# Substitutions in a minibinder against isochorismatase domain-containing protein 2

The starting design is a 73-residue minibinder modelled with three helices against its target, a Chloroflexota protein annotated as mitochondrial isochorismatase domain-containing protein 2.

Target: MLNTEESVLVLVDFQERLAEIVLRRELVVPNALRLIKGCQALGVPILPTLQVPEKLGPMPPELVEVLGDVKVISKAVFSALREPDFLLALRQSGRNQVLLTGIEAHVCVLQTGLDLLDAGYQVHAISDAVFSRTAENQQVALARLHDAGATVSSVEIALFELIRTSTHPQFKTISTLIK

Starting design: GRLRDLEEELYDAYRLYQEMAREIRERGARGQASPAIVEYFSMTQDEFVEYFARKRGATPEELEEARRFLREQ

Backbone model:
Amino acid sequence: MLNTEESVLVLVDFQERLAEIVLRRELVVPNALRLIKGCQALGVPILPTLQVPEKLGPMPPELVEVLGDVKVISKAVFSALREPDFLLALRQSGRNQVLLTGIEAHVCVLQTGLDLLDAGYQVHAISDAVFSRTAENQQVALARLHDAGATVSSVEIALFELIRTSTHPQFKTISTLIK
Amino acid sequence: GRLRDLEEELYDAYRLYQEMAREIRERGARGQASPAIVEYFSMTQDEFVEYFARKRGATPEELEEARRFLREQ
């Protein structure tokens, strides 16, 4: 079960152009915002990556605004773990529970998740915050991650696991984000 | 200055990289990590310095000094 002191949110390649390609920007952006704001309220660090941003472009402006000064890690490899700057940021976080999110579920997200599992991390694949152009590839990616040892979760499941109780000081904040 | 900041960041980063690489090799020896990921974490010191420094915009002179610095640690 997720713990705020052991968890890190990984945002793989939430880029405006990719959100458009998966034809679901109206789900991508709000679900990512819910997780980002929830993790910020709970003190869970956030590690965003961008795939070749000089070619694929920036994050959606909504995510840029809420992330503020968070360092964004550019990469050209599919697995974020094969980017040394991401590896170092992850090690420096001291966290071993990864909330895995991003685009596309069957490419960068899948390869990142499989590498994280191989490296001994606990991976929670957030099923409503990973996206592929086709539902088939998204389903296959989640199945592959689960078979490799990841927990399949959701935005709401993950946020409620982090707070554990309705008496948590941030319960109202988290509950409002989910509504 | 800028060069000293790069060298301090590099020293810390390389130590963390070596720790992760060792852990992945140990997992690989136990059959708990694929040979592919073990090989991925096999950069030499000079390869790591070059990648790390260039990504931060190091000049050729800064890169050569960073290599010397790390070898002397």

Binder helix 1 lies along target Leu87, Leu88, Arg91 and Ala119. The following loop and helix 2 meet target Asp115, Asp118 and Arg82, while helix 3 faces target Glu83, Pro84 and Asp85. All structures and outcomes here are computational predictions, not laboratory measurements.

Each design modifies the baseline, the best sequence so far, and its substitutions are kept only if it improves on that baseline.

## 1. M20F

Binder Met20, in helix 1, touches target Leu87, Arg91 and Tyr121. The binder carrying M20F is predicted to bind far better and becomes the baseline.

Phe20 keeps the Leu87 and Arg91 contacts and trades target Tyr121 for Ala119, while binder Tyr51 gains a hydrogen bond to the target Asp85 backbone. A rigid aromatic ring probably fills this largely nonpolar patch better than flexible methionine.

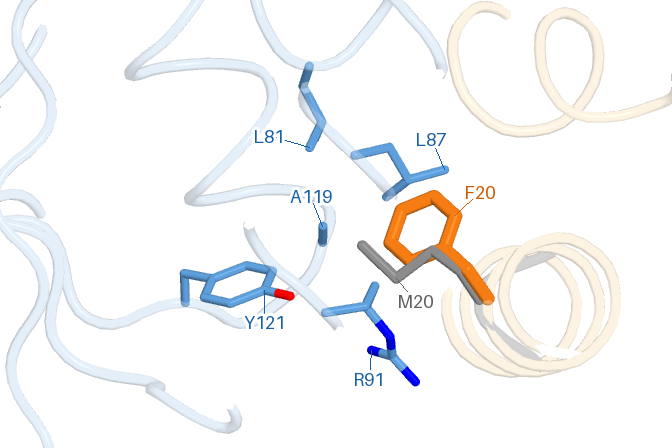
M20F (old side chain gray, new orange) is shown with target Leu81, Leu87, Arg91, Ala119 and Tyr121 (blue). In every panel, a dashed line is a polar contact in that particular model; the text goes by what most predictions agree on, which may be fewer bonds.

## 2. A13L and K55H

Binder Ala13, in helix 1, touches target Leu88. Lys55, in helix 3, forms salt bridges with target Glu83 and Asp85 and a hydrogen bond to the Ser74 backbone. With both substitutions, engagement will likely be greatly impaired.

Leu13 still meets target Leu88, but His55 merely rests against Asp85. Shorter and mostly uncharged, histidine loses lysine's polar network, a plausible cause although A13L may contribute.

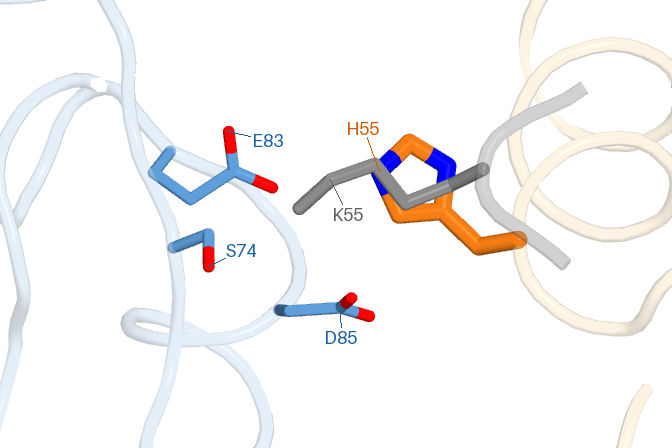
K55H is shown with target Ser74, Glu83 and Asp85.

## 3. Y17Q and A33V

Binder Tyr17, in helix 1, contacts target Leu87, and Ala33, in the following loop, sits against target Asp118. The predicted effect of the pair is strongly unfavorable.

No reliable binding arrangement emerges, so contacts cannot explain the result. Glutamine offers less nonpolar surface, and branched valine may crowd the loop.

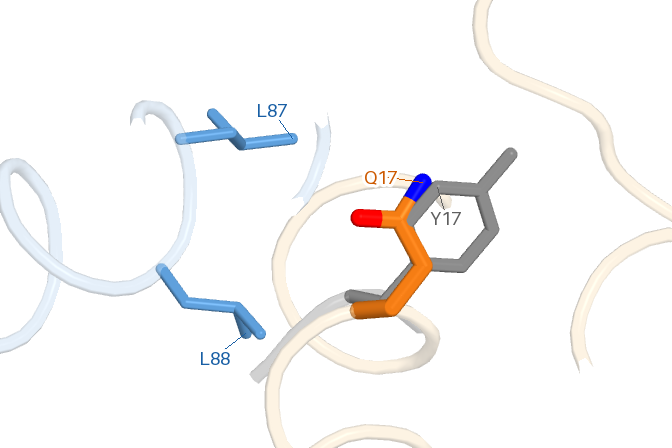
Y17Q is shown with target Leu87 and Leu88.

## 4. L16R and Y40K

Binder Leu16, in helix 1, touches target Leu88 and Gln92. Tyr40, in helix 2, lies against target Arg82 and hydrogen-bonds to its backbone. The prediction for this design is much weaker binding.

The binder's placement is uncertain. Both substitutions put positive charge where uncharged side chains sat, and Lys40 could repel target Arg82, but neither effect is isolated.

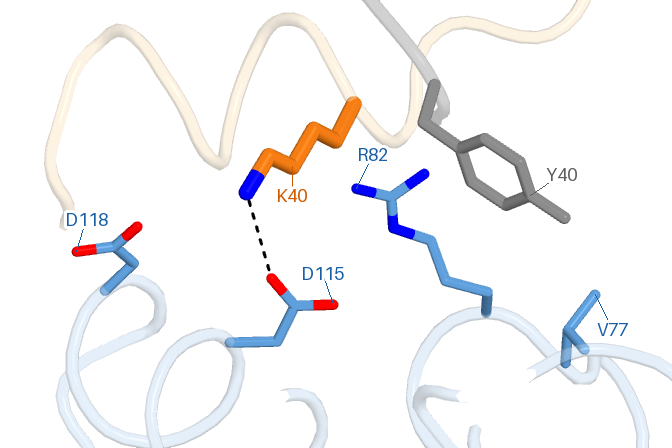
Y40K is shown with target Val77, Arg82, Asp115 and Asp118.

## 5. E19D and R56L

Binder Glu19, in helix 1, only grazes target Arg91 in this baseline. Arg56, in helix 3, forms a salt bridge with target Asp85, close to the like-charged Lys71. The substituted binder is predicted to underperform the baseline.

Neither new residue holds a steady target contact. Binder Phe52 gains target Leu88, but Tyr51 loses its bond to the target Asp85 backbone. Losing the salt bridge may outweigh any relief from repulsion.

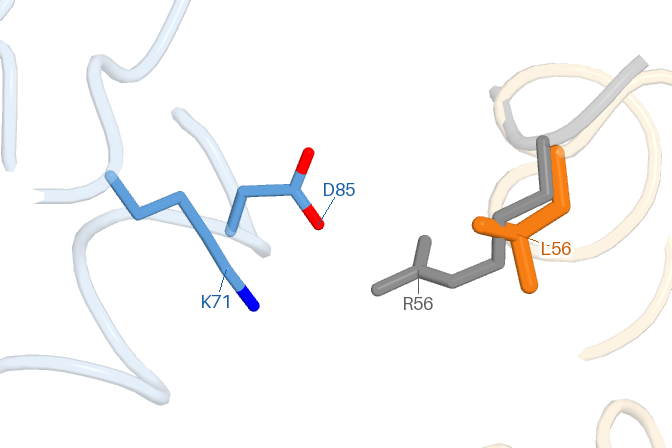
R56L is shown with target Lys71 and Asp85.

## 6. Q32E and A36E

Binder Gln32, in the loop, brushes target Asp118, while Ala36, in helix 2, has no lasting target contact. With two glutamates here, engagement is expected to be enhanced, and both enter the baseline.

Glu32 remains peripheral, whereas Glu36 forms a salt bridge with target Arg82. This charge pair is the likelier source of the gain, though neither substitution is tested alone.

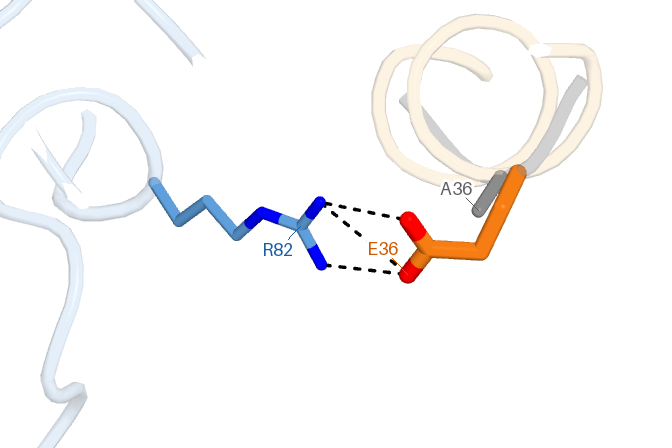
A36E is shown with target Arg82.

## 7. F20D and A33R

Binder Phe20 contacts target Leu87, Arg91 and Ala119, and Ala33 adjoins target Asp118. The computed effect on binding is strongly unfavorable.

The complex cannot be modelled with confidence. Aspartate would bring charge into a nonpolar patch, and arginine may be too large for the loop position; either could suffice.

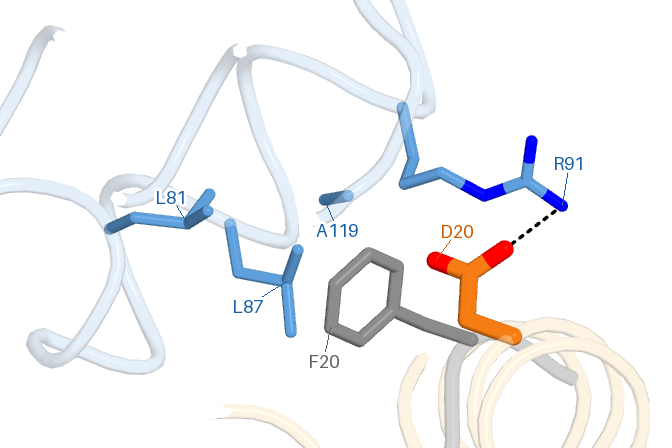
F20D is shown with target Leu81, Leu87, Arg91 and Ala119.

## 8. Y40L

Binder Tyr40 provides both surface contact and a hydrogen bond at target Arg82. Evaluated alone, Y40L is predicted to weaken binding.

Leu40 still touches Arg82 but cannot form the side-chain hydrogen bond. Binder Leu16, Phe20 and Ala33 also lose contacts, while Phe20 and Met43 gain others. Tyrosine's broad ring and hydroxyl may together help seat the binder.

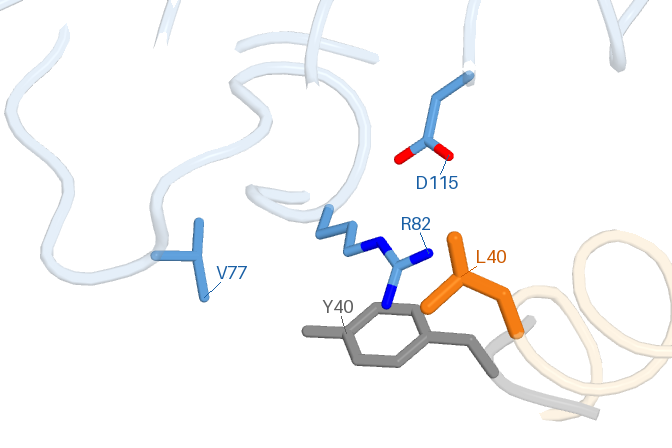
Y40L is shown with target Val77, Arg82 and Asp115.

## 9. R27E and F41I

Binder Arg27, in helix 1, hydrogen-bonds to the target Asp118 backbone and touches Ala119 and Gly120. Binder Phe41, just past helix 2, meets target Leu81 and Leu87. This design is predicted to fall far below the baseline.

There is no dependable model of its contacts. Glutamate cannot replace arginine as a hydrogen-bond donor and may repel target Asp118, while isoleucine offers less surface than phenylalanine.

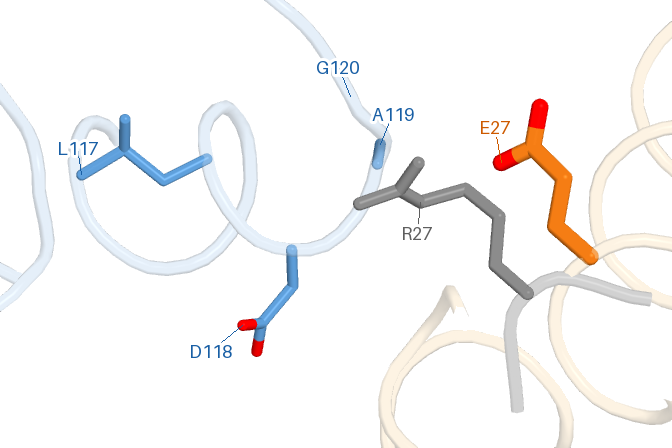
R27E is shown with target Leu117, Asp118, Ala119 and Gly120.

## 10. F20R and Y40E

Binder Phe20 occupies the patch around target Leu87, and Tyr40 flanks target Arg82. If both become charged, engagement will likely be severely impaired.

The binder shifts, with Arg20 forming a salt bridge to target Asp118 and Glu40 another to target Arg82. Binder Phe20's contact with target Leu87 disappears, as does the bridge from binder Glu23 to target Arg91. The new charge pairs apparently do not compensate for the aromatic packing.

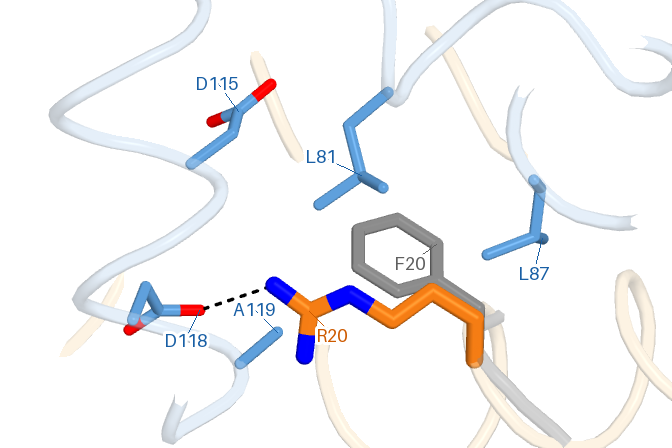
F20R is shown with target Leu81, Leu87, Asp115, Asp118 and Ala119, with the old binder overlaid on the new pose.

## 11. K55N and R56N

Binder Lys55 bonds to target Ser74, Glu83 and Asp85, and Arg56 also pairs with Asp85. The predicted effect of two asparagines is unfavorable.

Asn55 makes a hydrogen bond to target Asp85, Asn56 has no stable partner, and binder Tyr51 loses its bond to target Glu83. Short, neutral amides seem poor replacements for long cations at this acidic patch.

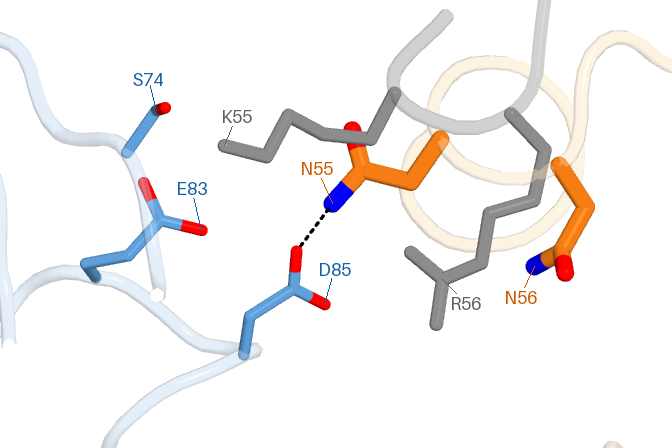
K55N and R56N are shown with target Ser74, Glu83 and Asp85.

## 12. E19S and R56Q

In the current baseline, binder Glu19 forms a salt bridge with target Arg91, as Arg56 does with target Asp85. The prediction for this pair is weaker binding.

Ser19 scarcely reaches Arg91, Gln56 makes no steady contact, and binder Lys55 loses its bonds to target Ser74. The lost charge pairs probably matter, although their shares cannot be separated.

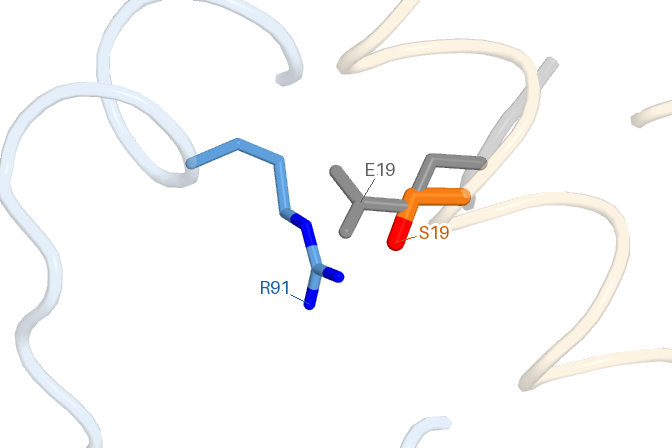
E19S is shown with target Arg91.

## 13. S34N and Y40D

Binder Ser34, in the loop, hydrogen-bonds to target Asp118 through both backbone and side chain, while Tyr40 lies along target Arg82. The resulting binder is predicted to underperform by a wide margin.

Asn34 only skims Asp118. Asp40 forms a salt bridge with Arg82, but binder Glu36 loses its own. The design appears to exchange one bridge for another while giving up the loop's anchor and the tyrosine ring.

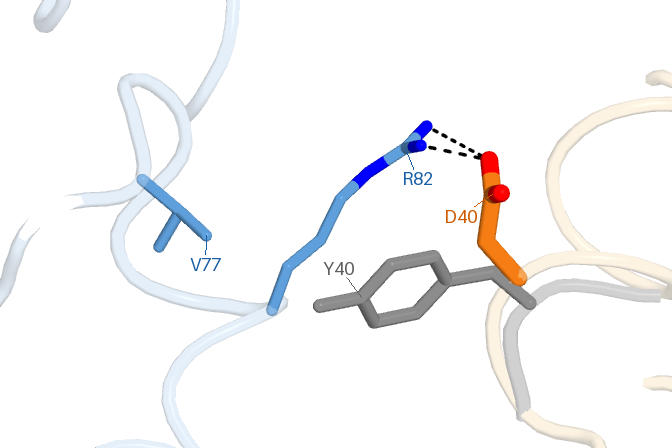
Y40D is shown with target Val77 and Arg82.

## 14. A33K

Binder Ala33 sits directly against target Asp118. With lysine here, engagement is expected to be greatly impaired.

Lys33 finds no steady partner despite the nearby acid. Binder Pro35 and Glu36 now meet Asp118, while Ser34 loses its bonds to it and Glu36 its bridge to target Arg82. A larger side chain probably displaces the loop, consistent with the valine and arginine designs.

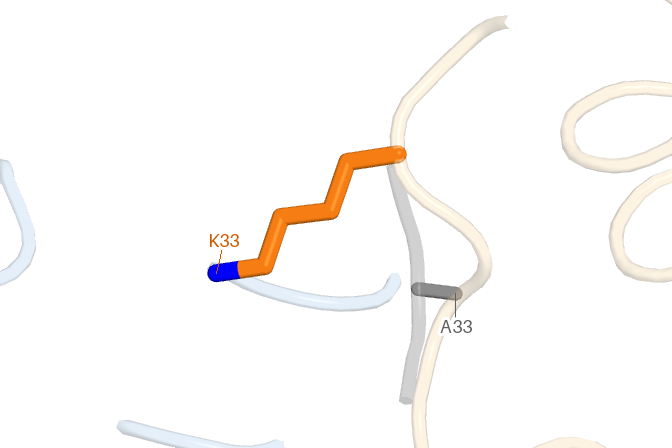
A33K is shown with the old binder overlaid on the new pose and no target residue close enough to draw.

## 15. L16V and E32R

Binder Leu16 touches target Leu88 and Gln92, and Glu32 lies at the fringe of target Asp118. The prediction for these substitutions is favorable, and both are kept.

Val16 contacts target Leu87, Leu88 and Arg91, while Arg32 stays peripheral. Binder Phe20 gains target Leu81, Phe41 gains Arg82 and Phe48 gains Pro84; Ala13 and Tyr17 lose their contacts, and Tyr40 its hydrogen bond. Smaller valine may let helix 1 settle differently, and Arg32 may ease repulsion from Asp118, but neither is isolated.

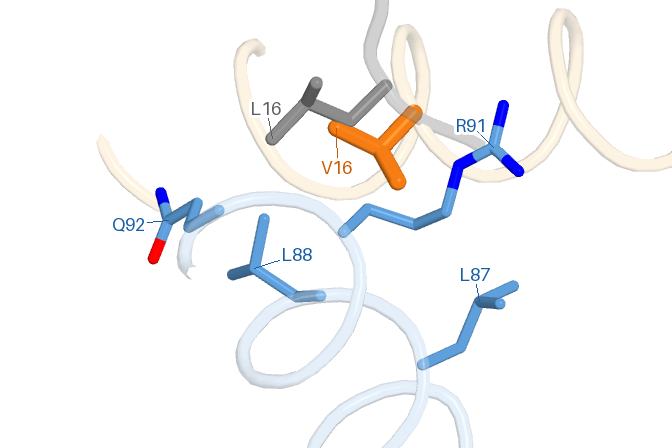
L16V is shown with target Leu87, Leu88, Arg91 and Gln92.

## The final design and what the target favors

Design 15 is the best overall, carrying L16V, M20F, Q32R and A36E relative to the start. Its interface is confidently modelled, and it is predicted to bind far better than the starting design.

Final design: GRLRDLEEELYDAYRVYQEFAREIRERGARGRASPEIVEYFSMTQDEFVEYFARKRGATPEELEEARRFLREQ

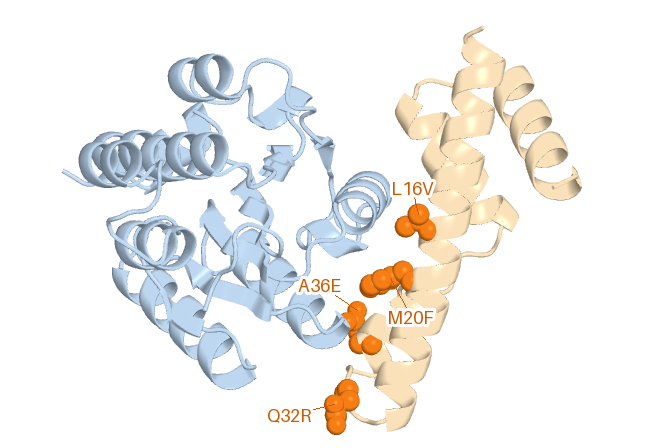
The final complex shows the target in pale blue, the binder in pale orange and side chains differing from the start as orange spheres.

The predictions favor a nonpolar center, with binder Phe20 against target Leu81, Leu87 and Ala119 and a compact hydrophobic residue at binder position 16. At target Asp118, they favor small Ala33 and hydrogen-bonding Ser34 and Arg27 on the binder. Target Arg82 is best served by binder Tyr40 together with Glu36. Long, charged binder side chains complete the rim: Glu23 for target Arg91, and Lys55 and Arg56 for the acidic patch at target Glu83 and Asp85.

The predictions disfavor enlarging binder Ala33, replacing Tyr40, introducing charge at position 20 and neutralizing positions 55 and 56, though only the first two have single-substitution evidence. A new salt bridge appears useful when it adds to existing packing rather than replacing it.